# A nanobody against an HTH LytTR-type domain-containing protein

The target is an HTH LytTR-type domain-containing protein from Cytophagales.

Target sequence: MATFKVPGYDKPLQTDGIIWIQGDGNYSRIHYTDGKSFLVSQTLKWFEDRLIPFIRIHKSMLINPNHLANFNEKYKPFTVQLSNGLELSVSRRRIQNIRTGLLVTES

Starting nanobody, numbered sequentially along the chain: QVQLVESGGGLVQAGGSLRLSCAASGFTVRKAVMYWYRQAPGKEREWVAAIYRLSGGTEYADSVKGRFTISRDNAKNTVYLQMNSLKPEDTAVYYCYVFVRGKYWGQGTQVTVSA

Computed backbone of the complex, before any changes:
């Protein structure tokens, strides 16, 4: 929970420091709190299966609920806003995943 | 309405210490990721530190690791930046930042470190 090891990447990461993970074919790009991002060879699915609290909001986007600041579901396109100010689109099929995540983080 | 007010800046000699405060209103600091940034003259604003929501885990820029400590007092709804072993290159305006239904910056507090 405190740290997370990515095979083939030699630095363990603080899980809380991962803002979101972007799928790119067979690769993933990790977006970190320091404003940097880096490419890793694991798929988005690999992360989704291991970072259980993280929320899949799109076929290519996995977010850390600890960085979920707001969810705009009143008008299209449906979006989330993250702690760094980034706005990401949400697929309609995954809206409920975000509502569940918001309830857990607000309790 | 969300408001952030920084304080605690000043002039200090190299090797000295300062503690910055960021008093927050309009939201609960424990429920947000709180950030410190700084901006030196002629440079872009750069990230310094973060304290993560709920857990209180912390992260630091490499340039300040081991010298600066971010913390929070949830009862006072306030975030702190303890700055030790200050160097002239730490001279900047320091800002706290949060995203809560919008981007909010404090007005900033000047830190000046003399040689």
């Amino acid at each position: 929970m405190a740290t997370f090891k990515v095979p083939g990447y030699d630095k363990p990461l603080q899980t809380d420091g991962i803002i979101w993970i972007q799928g790119d074919g067979n690769y993933s790009r990790i977006h970190y709190t320091d404003g940097k991002s880096f490419l890793v060879s694991q798929t988005l699915k690999w992360f989704e299966d291991r970072l259980i609290p993280f929320i899949r909001i799109h076929k290519s986007m996995l977010i850390n609920p600890n960085h979920l600041a707001n969810f705009n579901e009143k008008y299209k396109p449906f979006t989330v806003q993250l702690s760094n100010g980034l706005e990401l689109s949400v697929s309609r099929r995954r809206i409920q995943n975000i509502r569940t995540g918001l309830l857990v983080t607000e309790s | 309405q969300v408001q952030l007010v920084e304080s605690g800046g000043g002039l200090v000699q190299a090797g000295g210490s300062l503690r910055l405060s960021c008093a927050a209103s309009g939201f609960t600091v424990r429920k947000a990721v709180m950030y410190w940034y700084r901006q030196a003259p002629g440079k872009e604003r750069e990230w310094v530190a973060a304290i993560y929501r709920l857990s209180g885990g912390t992260e630091y820029a490499d340039s300040v690791k081991g010298r600066f400590t971010i913390s929070r007092d949830n009862a006072k709804n306030t975030v702190y930046l303890q700055m030790n072993s200050l160097k002239p290159e730490d001279t900047a305006v320091y800002y706290c930042y949060v995203f809560v239904r919008g981007k909010y910056w404090g007005q900033g507090t000047q830190v000046t470190v003399s040689a």

All structures and binding effects here come from computation, not experiment.

## CDR2 and its neighbouring loops

Here Leu54Trp, Glu59Met and Lys103Arg together lower predicted binding sharply, and the starting design remains the incumbent. Binder Glu59 hydrogen-bonds to target Gln14 and Tyr32, which methionine is poorly equipped to do, while Leu54 grazes target Thr105 and Lys103 rests on target Gly85. The variant has no reliable pose, so I cannot single out a cause.

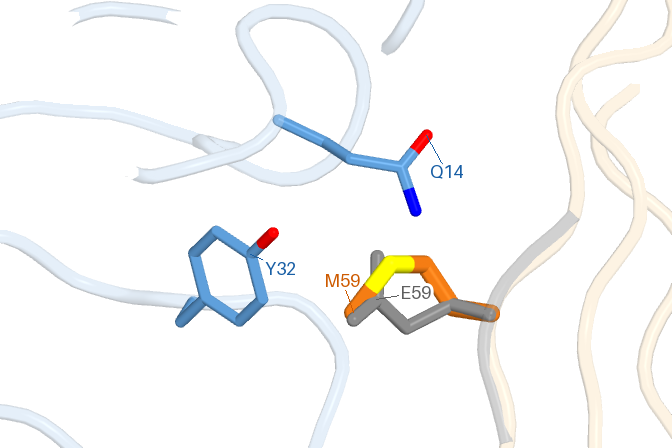
Glu59Met by target Gln14 and Tyr32, laid onto the earlier pose, with the old side chain gray, the new one orange and target residues blue. Here and below, any dashes link polar atoms that lie close in one sampled model; only those that persist from model to model count as bonds in the text.

My guess from the modelling is that Arg53Tyr with Tyr97Phe weakens binding greatly. Binder Tyr97 hardly reaches the target, whereas Arg53 hydrogen-bonds to the backbone of target Pro65 and Leu68. Losing those bonds is a plausible cause, but no dependable pose emerges to check it.

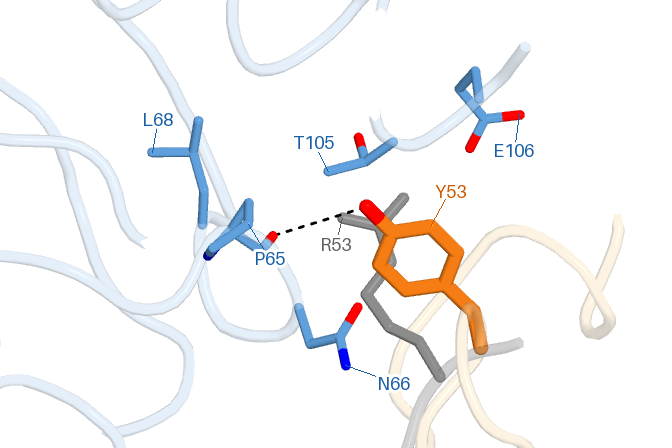
Arg53Tyr near target Pro65, Asn66 and Leu68.

The binder bearing Lys31Asn, Tyr52Arg and Arg53Thr is predicted to fall far short of the incumbent. Its Lys31 had no steady contact, but Tyr52 lay against target Asp16, Gly17 and His67 and hydrogen-bonded to Thr33. That ring and the neighbouring arginine go at once, and the model cannot place the binder with confidence.

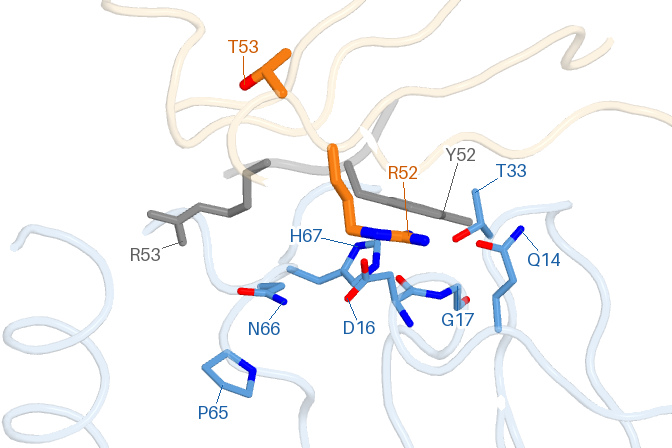
Tyr52Arg and Arg53Thr laid onto the earlier pose, near target Asp16, Thr33, Asn66 and His67.

## CDR3 and the surface around target Ser83

The Tyr97Trp and Phe99Met variant will presumably bind much more strongly, and it becomes the incumbent. Where tyrosine only brushed target Ser83, Asn84 and Gly85, the broader indole lies against them. Binder Met99 keeps phenylalanine's contacts with target Ala69, Gln81, Ser83 and Gly85. Better coverage of this loop is a reasonable explanation, though the replacements are not tested apart.

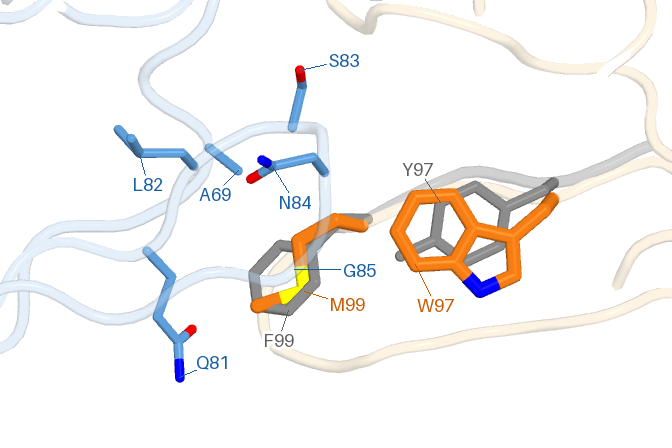
Tyr97Trp and Phe99Met beside target Ala69 and Gln81 through Gly85.

## The contacts from target Gln14 to Asn70

Here Ala32Arg, Tyr52Val and Glu59Val raise predicted binding, and all three are carried forward. Binder Arg32 reaches the backbone of target Ala69, where alanine made no steady contact. Val52 gives up tyrosine's bond to target Thr33 and sits against Asp16, Asn66 and His67. Val59 trades glutamate's hydrogen bonds for packing on target Gln14, Asp16 and Gly17.

The smaller side chains seem to let CDR2 reseat. Binder Ser55 and Thr58 lose hydrogen bonds, but the Tyr60 backbone gains one to target Gln14, while Arg53 forms a salt bridge with target Glu106 and Leu54 leans on it. The credit belongs to the set.

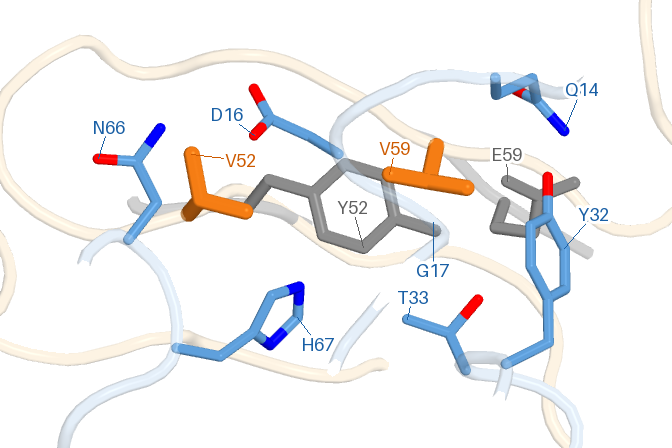
Tyr52Val and Glu59Val among target Gln14, Asp16, Gly17, Asn66 and His67.

My guess is that Val100Pro with Arg101Glu weakens binding, so neither is kept. The binder's Val100 backbone hydrogen-bonds to target Asn70. Proline, which has no amide hydrogen and restricts the backbone, loses that bond. Glu101 drops arginine's faint contacts, and the packing of binder Trp97 and Met99 thins, suggesting a disturbed CDR3.

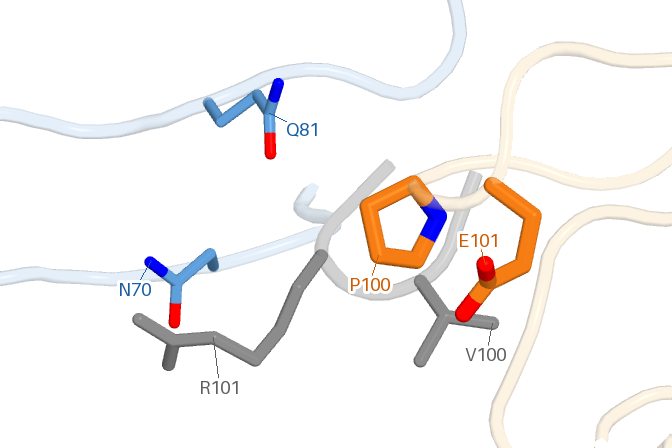
Val100Pro and Arg101Glu near target Asn70 and Gln81.

The binder bearing Val59Tyr is computed to underperform the incumbent by a wide margin. Locally it looks attractive: tyrosine keeps valine's packing, reaches target Tyr32 and Thr33, and hydrogen-bonds to Gln14 and the Gly17 backbone. Yet binder Tyr35, Val52 and Leu54 lose their packing on target Thr33, His67 and Glu106, respectively. I infer that the ring is accommodated at the expense of the wider fit.

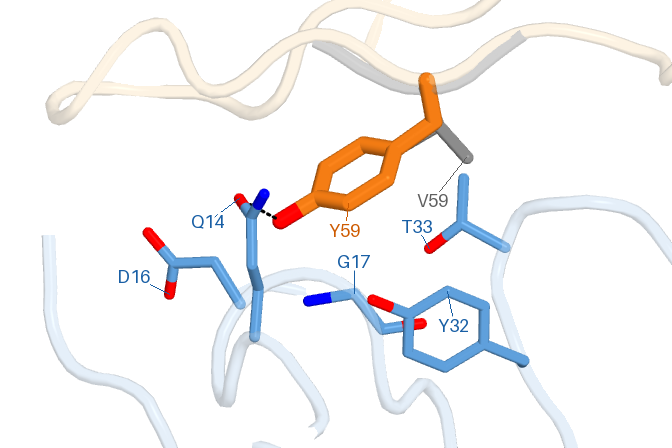
Val59Tyr by target Gln14, Gly17, Tyr32 and Thr33, with the old binder laid onto the new pose.

## Around target His67 and Glu106

The Val33Ile, Leu54Lys and Gly57Ser variant will presumably bind far more weakly than the incumbent. Each new side chain adds something: Ile33 reaches target Asn66, Lys54 bonds to the Glu106 backbone, and Ser57 bonds to Asp16. Meanwhile binder Val52 leaves target His67 and Trp97 leaves Asn84, losses that may outweigh the additions.

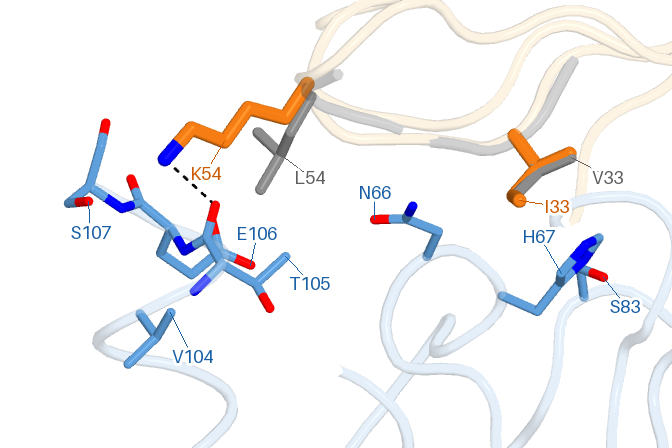
Val33Ile and Leu54Lys near target Asn66, His67, Ser83 and Glu106.

Here Arg53Tyr, this time alone, lowers predicted binding. The salt bridge to target Glu106 and the bond to the Pro65 backbone disappear. CDR2 picks up other hydrogen bonds, to target Asn66 and Asp16, but these apparently cannot substitute for a long, positive side chain that serves both an acid and backbone carbonyls.

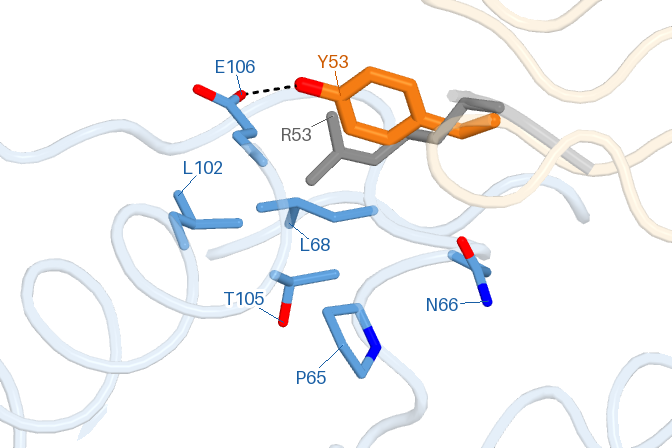
Arg53Tyr near target Pro65, Asn66 and Glu106.

My guess is that Leu54His leaves binding about unchanged, and the incumbent keeps its leucine. Histidine rests on target Glu106 just as leucine does, so this contact seems not to need a hydrophobic side chain.

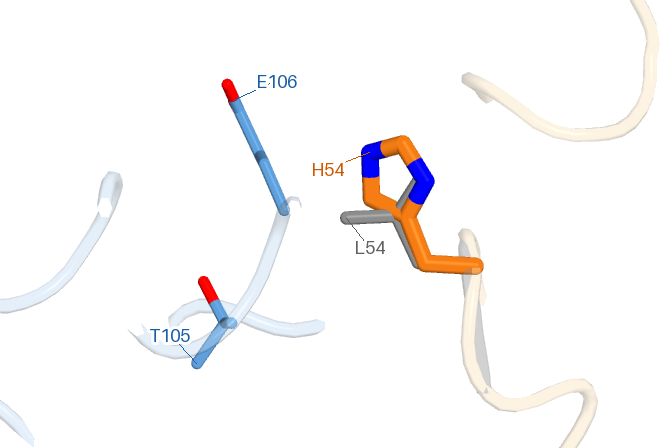
Leu54His beside target Thr105 and Glu106.

The binder bearing Leu54Ser, Ser55Lys and Met99Leu is predicted to perform like the incumbent and is not adopted. Ser54 only skims target Glu106, and Lys55 is as marginal as the serine it replaces. Leu99 keeps methionine's packing except on target Ala69. Binder Arg32 gains a bond to target Asn70 while Arg53 loses one to Pro65, so small effects may cancel.

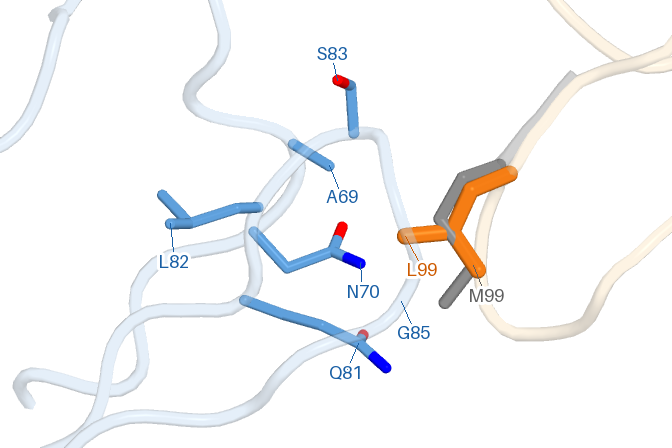
Met99Leu near target Ala69, Gln81, Ser83 and Gly85.

## The side chains facing target Asn66 to Ala69

The Arg32Leu variant will presumably bind on a par with the incumbent, which retains arginine. Leucine packs against target Ala69 instead of bonding to its backbone, and binder Arg53 gains a backbone bond with target Asn66. A positive charge at binder position 32 therefore looks dispensable.

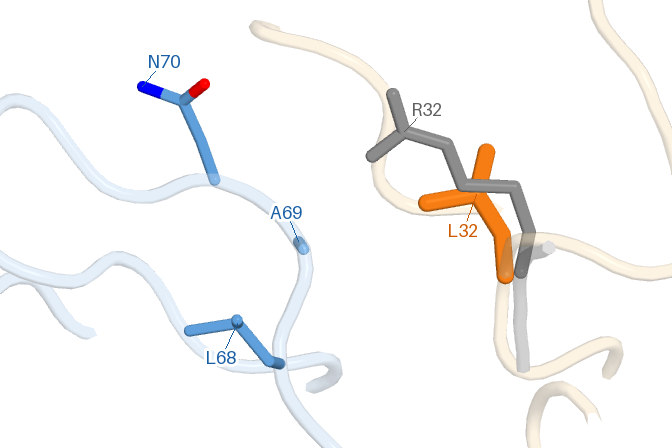
Arg32Leu beside target Leu68, Ala69 and Asn70.

Here Val52Thr lowers predicted binding drastically. Threonine has nearly the same shape but puts a hydroxyl in place of a methyl, where valine packs against target Asp16, Asn66 and His67. Burying that hydroxyl without a good partner could be costly, although the variant yields no trustworthy pose to confirm it.

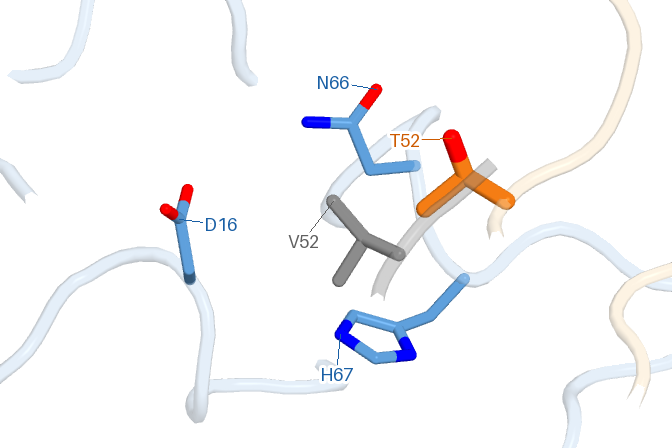
Val52Thr near target Asp16, Asn66 and His67.

My guess is that Val33Ile by itself weakens binding severely. Isoleucine still touches target His67 and Ser83, but binder Val52 comes off His67, Trp97 off Asn84 and Met99 off Ser83. The extra carbon seems to prop the surfaces apart. The Val52 and Trp97 losses also appeared in the earlier Ile33 variant, so this replacement could account for that result too.

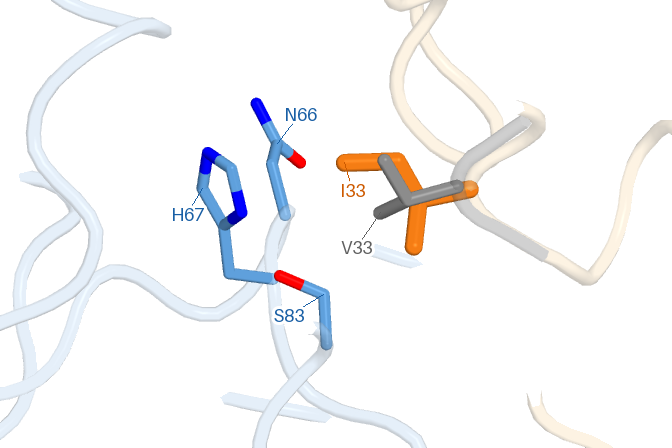
Val33Ile beside target Asn66, His67 and Ser83.

## Target Gln81 and the flanking contacts

The binder bearing Met99Tyr is predicted to outperform the incumbent and takes its place. Tyrosine gives up methionine's contact with target Ser83, keeps Ala69, Gln81 and Gly85, and adds a hydrogen bond to Gln81. Binder Arg32 also gains a bond to target Asn70, and Arg53 one to the Leu68 backbone. A flat ring with a polar tip seems well matched to this partly polar surface.

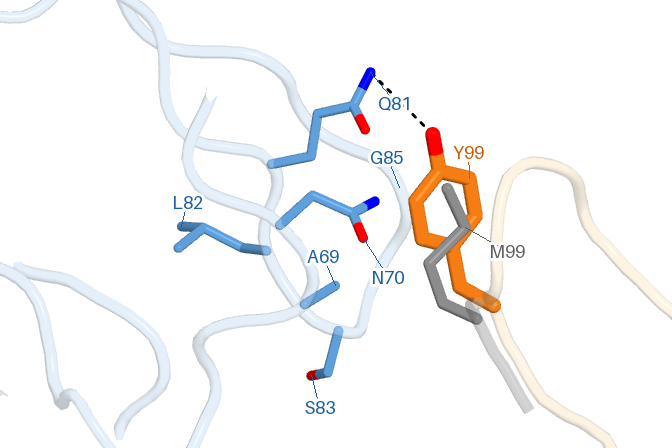
Met99Tyr against target Ala69, Gln81 and Gly85.

The Arg53Phe, Ser55Glu and Thr58Asp variant will presumably bind much more weakly, so the incumbent stands. Binder Ser55 and Thr58 were only glancing contacts, but phenylalanine can supply neither arginine's hydrogen bonds nor its salt bridge. The added acids may also be unwelcome near target Asp16 and Glu106. With no credible pose, these remain inferences.

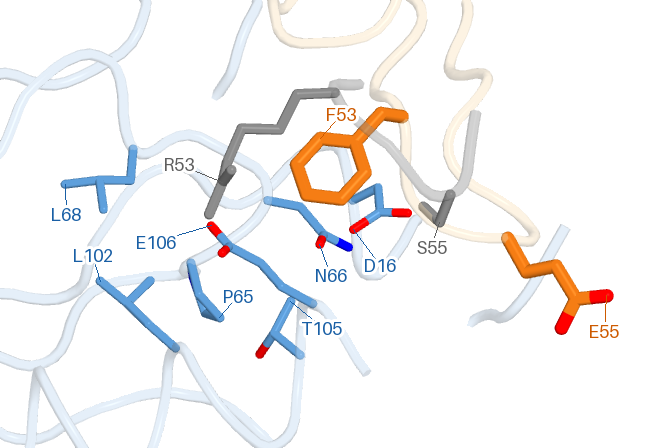
Arg53Phe and Ser55Glu laid onto the earlier pose, near target Asp16, Pro65, Leu68 and Glu106.

Here Tyr99Arg lowers predicted binding steeply. Arginine still hydrogen-bonds to target Gln81 and touches Ala69 and Gly85, but it no longer packs on Gln81, and the bonds that binder Arg32 and Arg53 gained with tyrosine vanish. The hydrogen bond alone appears insufficient without an uncharged body lying against Gln81.

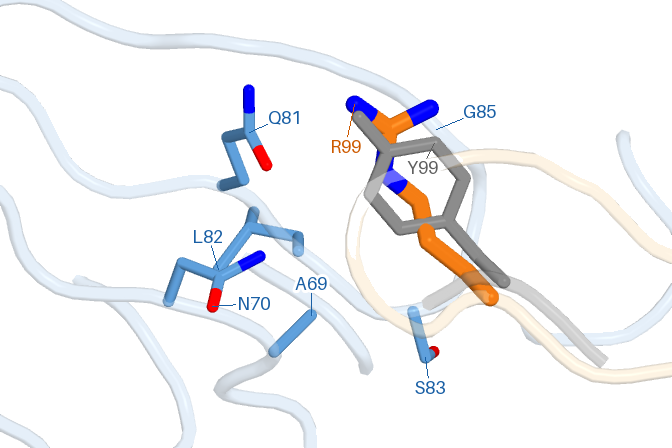
Tyr99Arg near target Ala69, Gln81 and Gly85.

My guess is that Tyr35Ile with Tyr99Ala weakens binding greatly, and both are discarded. Binder Tyr35 packed on target Thr33 and Ser83 and bonded to the latter, whereas isoleucine makes no steady contact. Ala99 is too short to cover target Gln81, and binder Arg32 and Val100 both lose their bonds to target Asn70. Either replacement could be responsible for much of the drop.

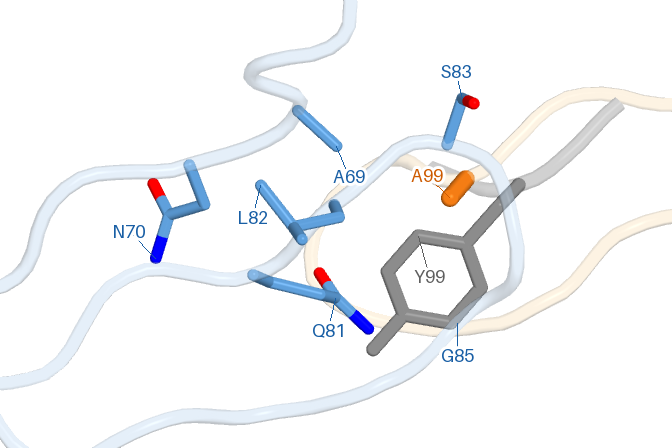
Tyr99Ala near target Ala69, Gln81 and Leu82.

## What this target wants

The best design overall is the Met99Tyr variant, which differs from the start by Ala32Arg, Tyr52Val, Glu59Val, Tyr97Trp and Phe99Tyr. Its interface is confidently modelled, and it is predicted to bind far better than the starting design.

Final sequence: QVQLVESGGGLVQAGGSLRLSCAASGFTVRKRVMYWYRQAPGKEREWVAAIVRLSGGTVYADSVKGRFTISRDNAKNTVYLQMNSLKPEDTAVYYCWVYVRGKYWGQGTQVTVSA

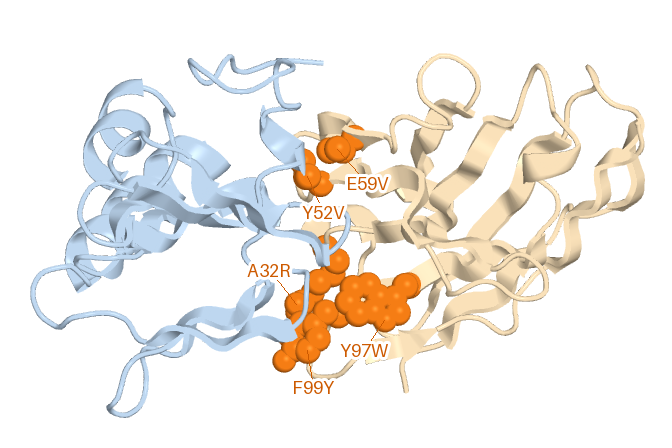
The final complex, with the target pale blue, the binder pale orange and the side chains that differ from the start as orange spheres.

The predictions favor compact, nonpolar valines at binder positions 33, 52 and 59, facing target His67 and Ser83, Asn66 and His67, and Gln14 to Gly17, respectively. They favor arginine at binder position 53, for the Pro65 and Leu68 backbone and the charge of Glu106 on the target. In CDR3, position 99 does best with a sizeable uncharged side chain against target Gln81, ideally tyrosine.

Binder Trp97 on the target's Ser83 loop, Tyr35 at Ser83 and the Val100 backbone bond to Asn70 also look worth keeping, though none is tested alone. Binder positions 32 and 54 allow more latitude.

The predictions disfavor extra bulk at binder position 33, threonine at 52, a ring at 53 or 59, and arginine at 99. On this surface, new local contacts seem a poor bargain when they loosen the packing around target His67 and Ser83.